Designing a minibinder for the small subunit of nitrite reductase

The site on this target, the small subunit of an NAD(P)H nitrite reductase from Pseudomonadota, posed a mixed chemical problem. A binder had to satisfy the backbone of an exposed strand while accommodating both greasy and charged side chains around it.

Target sequence: MSTETITWAPVCALEDIPHLGSRVVRSDTGDIAIFRNDEQVFAVHDKCPHKGGPLSQGIVHGNTVTCPLHSWKIQLDSGDAIAPDVGCTRSFEVKVENGQVLLKA

Starting binder, 85 residues: QNMKELEKVESYDGGWYATLYEFDDGNYYINVYLGEEYLKKFYKEKNYPDLRSASFTLIFKSKKEAIKKFKKIVKKLEEIELELQ

Backbone model:
């Protein structure tokens, strides 16, 4: 793959991500959690902004995930913590095409 | 929203866990984590070298039904654990 001339990389079929669940993808800059809610997918760095807990292991509730360590709530579309918590984790572009999940990292 | 952990079962090898919660919205949640080897057995997946693990959440209005499903999930994961030994 050439430079950061951004490309969409296939990850898995949508059905391979559990509903109200996630799959973790390895990357050079750290693990990326890809979450699914029905036909929607979201991708964030698998690290809670509080103390780095694995967001992929959290409880999905609507379009938020609750971190398993200290119950911080993170918005899946932005990676931002929900008040009164503060901070963010990186979000990534992700889409579904023909039942295939594509990640732009 | 606040959640109360009712029960958690962890594998001794760190490859899975299942947790049952009561939420203040009146629902019961099961959260399951599957490491790579358990994920392969649980979903029979192949050819995903960059995928490490998965988790999922199940939601129930009935405590009784949540406990019943939780026990079934734990039993299945314990059977897989024996297969991997």

All structures and binding effects were computed, and none was tested by experiment. At the start, the binder's fourth strand paired with the target between Leu20 and Val24, while its other strands covered the target's Gln57, Ile59 and His61. Each design was made from, and compared with, the best design so far.

Design 1. The edits were methionine 3 to phenylalanine and serine 55 to alanine. Met3 had rested on the target's Ile59, and Ser55 had hydrogen-bonded to the target's Ser22 and Ser56. The pair was predicted to be helpful and was kept. Phe3 reached the target's Thr66 and Ser71, while Ala55 retained only the backbone pairing with Ser22. The hydroxyl seemed dispensable, although neither edit could be credited alone.

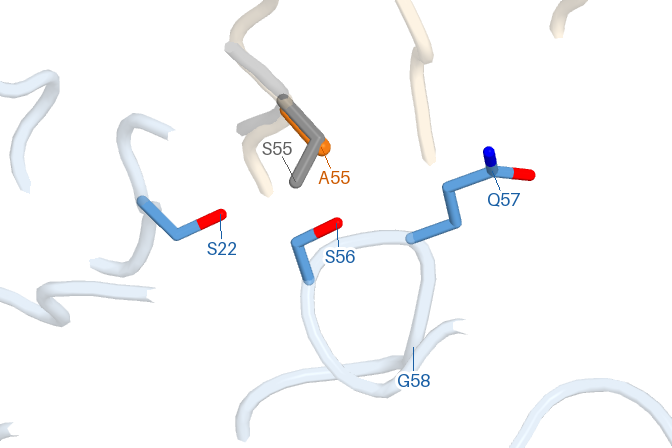
Serine 55 to alanine near the target's Ser22, Ser56 and Gln57, with the old side chain gray, the new one orange and target residues blue. Here and below, any dashes link polar atoms that lie close in one sampled model; the text counts only contacts that most of the models share.

Design 2. Leucine 39 went to glutamine and phenylalanine 56 to asparagine, replacing residues that lay against the target's Arg23 and Pro18, respectively. Computed binding went down, and both edits were dropped. The binder shifted, leaving the new side chains just grazing the target's Gln57. Losing the ring against Pro18 was a plausible cause, but was not isolated.

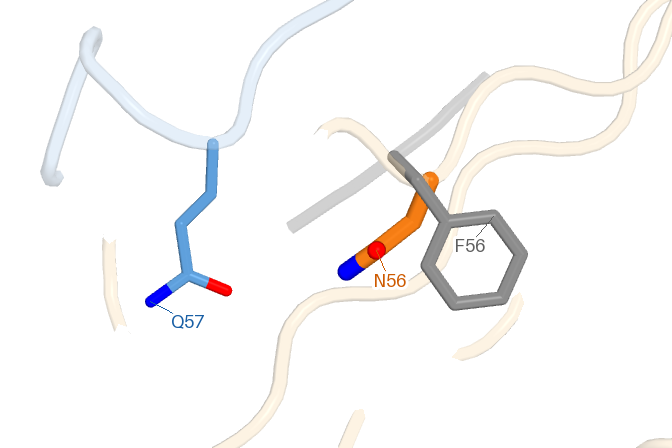
Phenylalanine 56 to asparagine near the target's Gln57, with the old binder laid onto the new pose.

Design 3. Glutamine 1, which touched and hydrogen-bonded to the target's Lys73, was changed to lysine. The edit was predicted to be harmless but was not kept. Lys1 found no lasting partner, suggesting that this terminal contact contributed little.

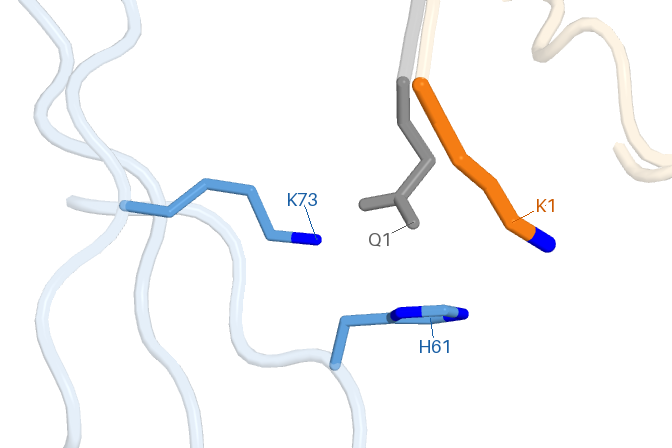
Glutamine 1 to lysine near the target's His61 and Lys73.

Design 4. The edit was leucine 39 to arginine, in the helix beside the target's Arg23. Computed binding stayed about level, and leucine remained. Arg39 still leaned on Arg23 despite their like charges, so the position appeared tolerant.

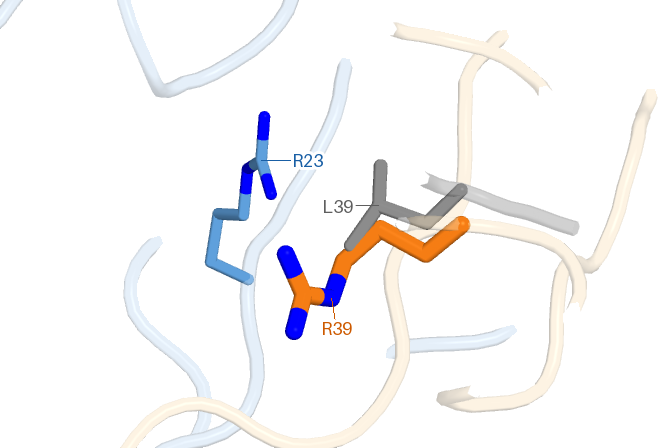
Leucine 39 to arginine beside the target's Arg23.

Design 5. Arginine 52 went to histidine. This strand residue had paired with the target's Val24 backbone and formed a salt bridge with its Asp31, close to its Arg26. A predicted gain made this the best design so far. His52 preserved the pairing, hydrogen-bonded to Asp31 and lay against Arg26. A largely neutral ring probably relieved repulsion from that arginine.

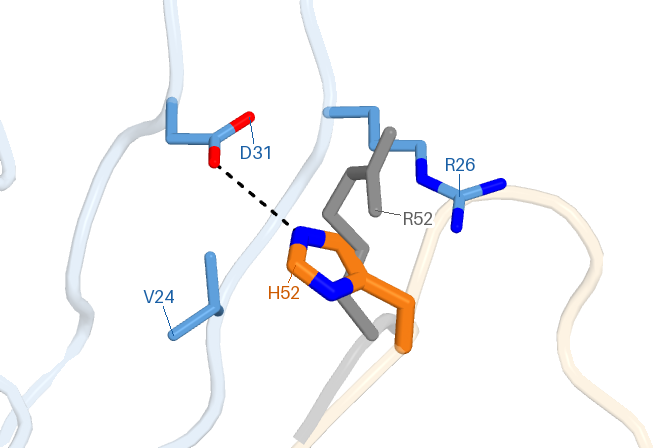
Arginine 52 to histidine among the target's Val24, Arg26 and Asp31.

Design 6. The edits were tyrosine 21 to isoleucine and asparagine 31 to glutamine. Both strand residues had contacted the target's Ile59, and Asn31 also bonded to its Gln57 backbone. The combination was expected to hurt and was discarded. Gln31 bonded to the target backbone at Gln57 and Gly58, but Ile21 scarcely reached Ile59, and the binder's Phe23 lost it. Poorer cover of that hydrophobic side chain was the likely cost.

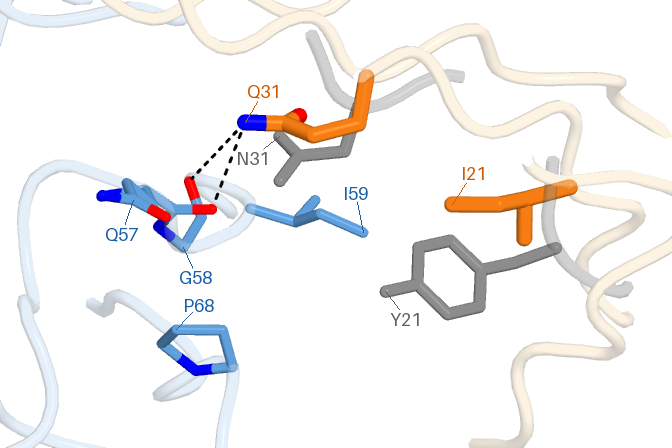
Asparagine 31 to glutamine and tyrosine 21 to isoleucine near the target's Gln57, Gly58 and Ile59.

Design 7. Phenylalanine 3 went to lysine and alanine 54 to proline. Phe3 had lain against the target's Pro68 and Ser71, while Ala54 brushed its Pro18, Ser22 and Arg23. The predicted loss was large, and neither edit survived. No reliable pose emerged. Proline may have distorted the pairing strand, though losing the ring could also have mattered.

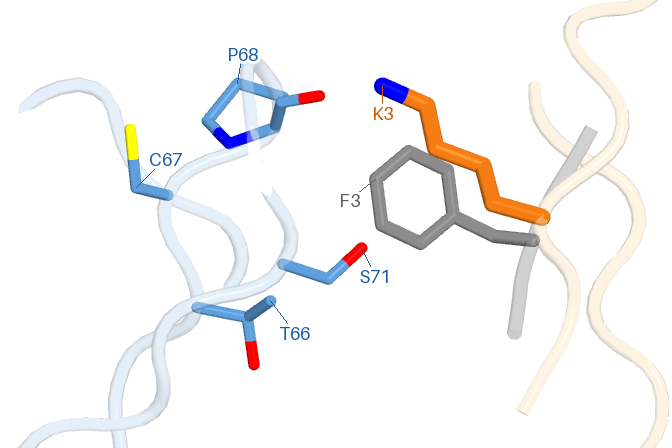
Phenylalanine 3 to lysine near the target's Thr66, Pro68 and Ser71, with the variant laid onto the earlier pose.

Design 8. The edits were leucine 39 to alanine and serine 53 to glycine. Leu39 had touched the target's Arg23, and Ser53 had made backbone hydrogen bonds with its Arg23 and Val24. Computed binding went up, and both were carried forward. Gly53 held the same bonds, Ala39 hardly reached Arg23, and the binder's Glu36 gained a salt bridge with the target's Arg26. Together, the smaller residues may have eased crowding around Arg23.

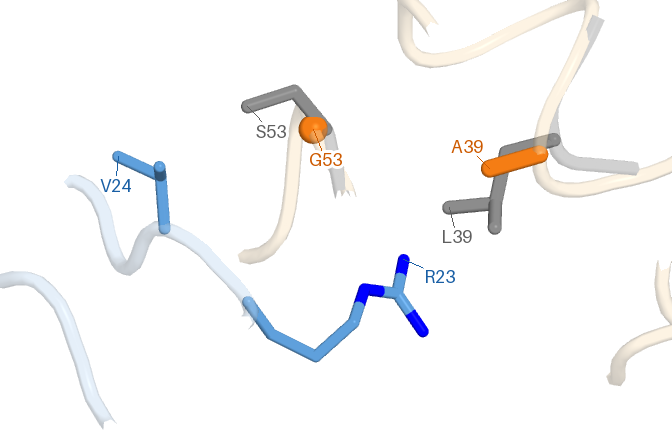
Serine 53 to glycine and leucine 39 to alanine near the target's Arg23 and Val24.

Design 9. Tyrosine 48 was changed to valine, in a loop where it had touched the target's Cys12 and hydrogen-bonded to its Asp16. The edit was expected to help and was adopted. Val48 merely rested on Asp16, and the binder's Glu36 and Asp50 lost their bonds to the target's Arg26. The contacts did not explain the gain.

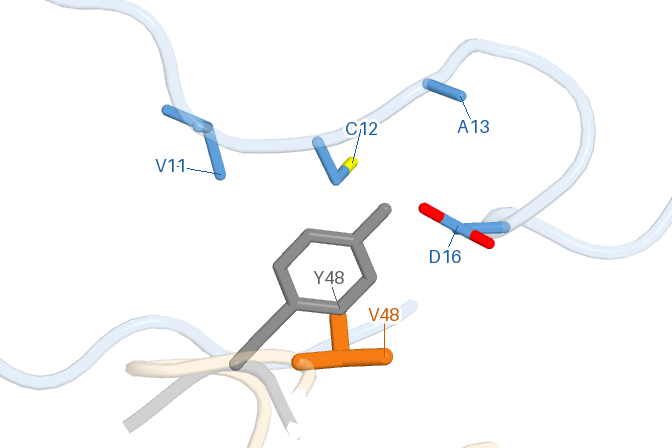
Tyrosine 48 to valine near the target's Cys12 and Asp16.

Design 10. Asparagine 2 went to histidine, alanine 55 to glutamate and phenylalanine 56 to tyrosine. Asn2 had no regular partner, Ala55 paired with the target's Ser22, and Phe56 covered its Pro18. The set was predicted to be very harmful and was rejected. The binder could not be placed with confidence. Forcing a long, charged side chain into position 55 was one possible cause.

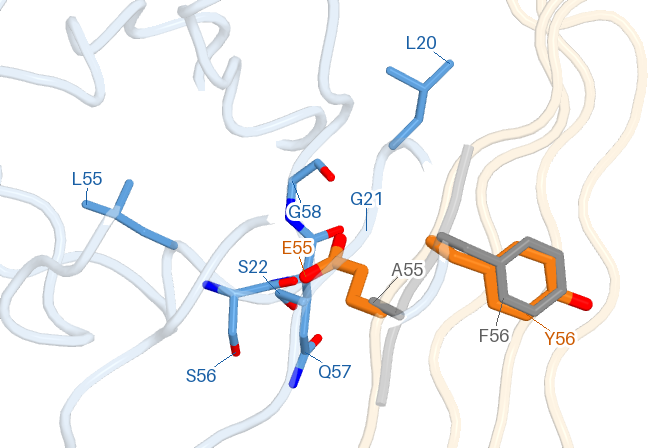
Alanine 55 to glutamate and phenylalanine 56 to tyrosine near the target's Leu20, Ser22 and Gln57, with the variant laid onto the earlier pose.

Design 11. The only edit was alanine 55 to histidine, opposite the target's Ser22 backbone. Computed binding fell sharply, so alanine stayed. His55 kept the pairing, pressed against the target's Ser56 and Gln57, and bonded to the backbone of its Ser56 and Gly58. The added contacts evidently did not compensate for bulk in what was probably a tight space.

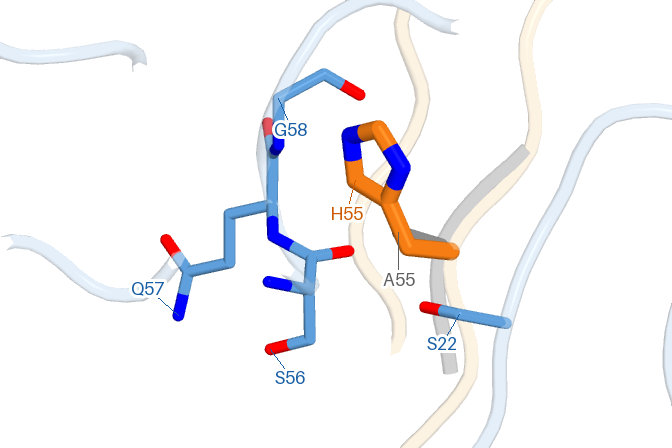
Alanine 55 to histidine among the target's Ser22, Ser56, Gln57 and Gly58.

Design 12. Histidine 52 went to arginine and alanine 55 to serine. These residues had paired with the target's Val24 and Ser22, respectively, and His52 also touched its Arg26. The result was a predicted loss, and neither reversal was kept. Arg52 recovered the salt bridge with the target's Asp31, and Ser55 the bond to its Ser56 backbone. Given design 5, the arginine could have accounted for the loss, leaving serine's share uncertain.

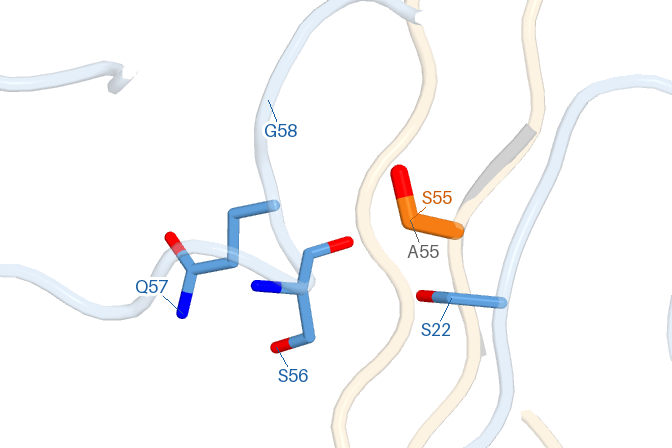
Alanine 55 to serine near the target's Ser22 and Ser56.

Design 13. Asparagine 2, which had no consistent target contact, was changed to tyrosine. The edit was expected neither to help nor to hurt and was left out. Tyr2 also stayed unengaged, apparently outside the interface.

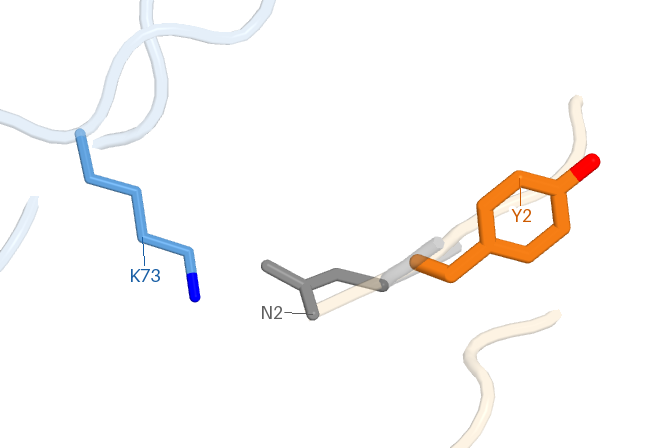
Asparagine 2 to tyrosine, shown with the target's Lys73.

Design 14. Lysine 8 went to phenylalanine, at a first-strand position without a stable target partner. Computed binding was essentially unchanged, and lysine remained. Phe8 likewise made no lasting contact, which probably explained the indifference.

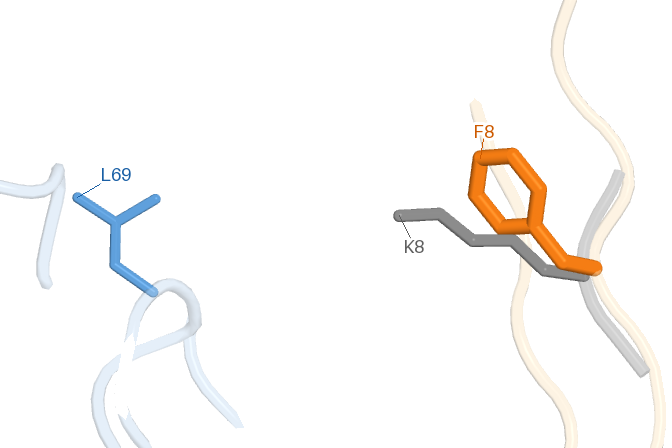
Lysine 8 to phenylalanine, shown with the target's Leu69.

Design 15. Glutamate 45, a loop residue salt-bridged to the target's Arg23, was changed to tryptophan. This was predicted to be harmful and was dropped. Trp45 lay against Arg23, but an aromatic face seemed a poor substitute for an opposite charge.

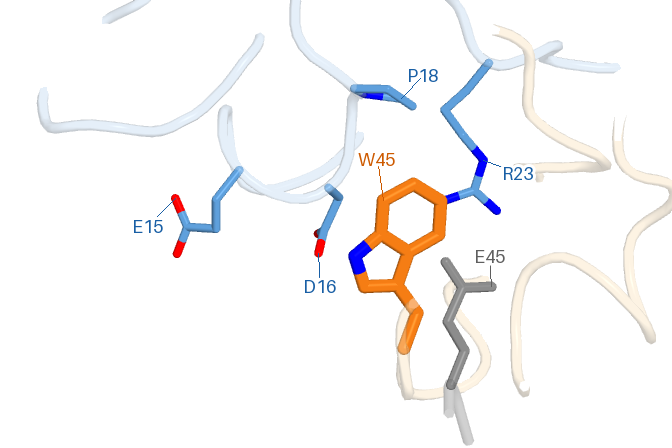
Glutamate 45 to tryptophan near the target's Pro18 and Arg23.

Design 16. The edits were leucine 51 to glutamate and threonine 57 to isoleucine. Leu51 had nestled against the target's Cys12 and Arg23, while Thr57 bonded to the backbone of its Leu20 and Val60. A large predicted loss ruled out the pair. No dependable pose remained. Either charging a hydrophobic contact or removing a bonded hydroxyl could have been responsible.

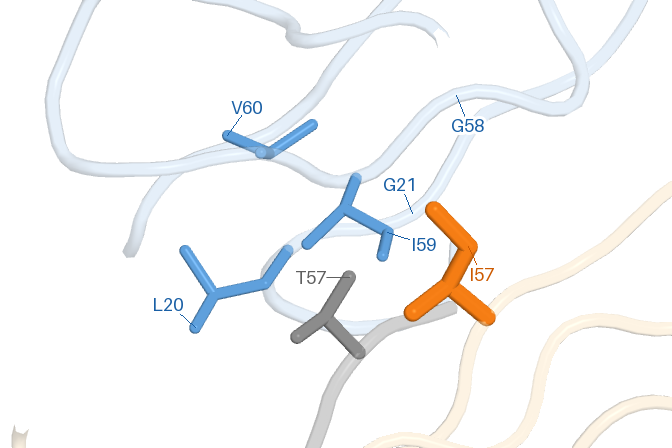
Threonine 57 to isoleucine near the target's Leu20 and Val60.

Design 17. Tyrosine 17 went to phenylalanine, valine 48 to lysine and aspartate 50 to asparagine. Tyr17 had touched and hydrogen-bonded to the target's Gln57, Val48 met its Asp16, and Asp50 skimmed its Val24, Val25 and Arg26. Computed binding rose, and all three edits were kept. Phe17 still covered Gln57, Lys48 formed a salt bridge with Asp16, and Asn50 bonded to the target's Val11 backbone. Better charge matching was a likely contributor, though no edit was tested alone.

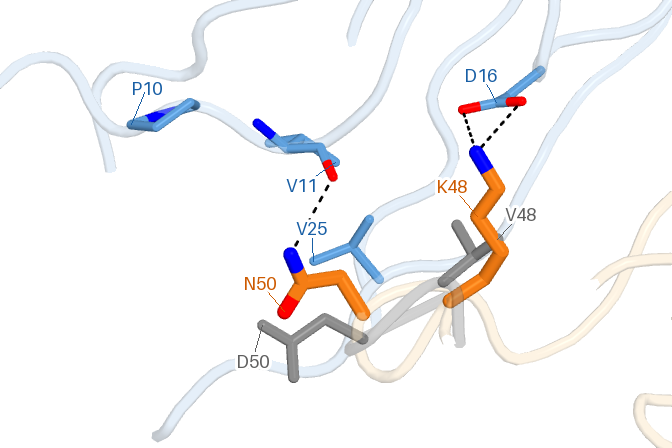
Aspartate 50 to asparagine and valine 48 to lysine near the target's Val11, Asp16 and Val25.

Design 17 was the best overall, with a confidently modeled interface and much better predicted binding than the start. It carried Phe3, Phe17, Ala39, Lys48, Asn50, His52, Gly53 and Ala55.

Final binder: QNFKELEKVESYDGGWFATLYEFDDGNYYINVYLGEEYAKKFYKEKNKPNLHGAAFTLIFKSKKEAIKKFKKIVKKLEEIELELQ

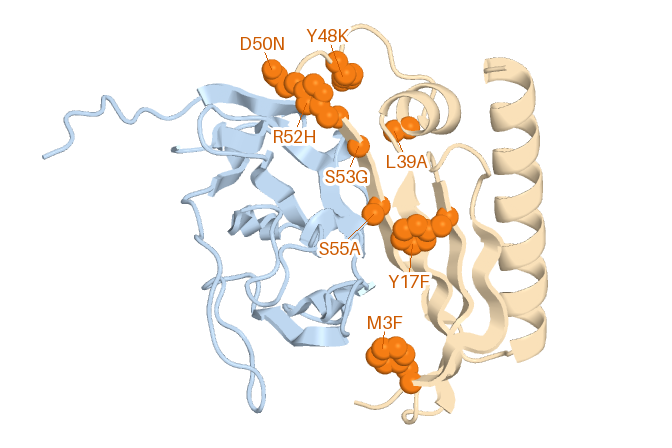
The final complex, with the target pale blue, the binder pale orange and side chains that differ from the start as orange spheres.

The predictions favored a binder whose residues 52 to 57 paired with the target strand from Leu20 to Val24. Along that binder strand, the clearest preferences were histidine over arginine at 52, beside the target's Arg26, and a small residue at 55. Glutamate at binder position 45 was favored opposite the target's Arg23.

With less certainty, because the edits came in groups, the predictions favored small residues at binder positions 39 and 53, lysine at 48 facing the target's Asp16, and asparagine at 50. They also supported leucine at 51, a hydroxyl at 57, and aromatic rings at 3, 21 and 56 against the target's Thr66, Ile59 and Pro18, respectively. They argued against bulk at binder position 55, losing the charge at 45 and, more tentatively, proline in the pairing strand. The edits tried alone at binder positions 1, 2 and 8 offered no predicted benefit.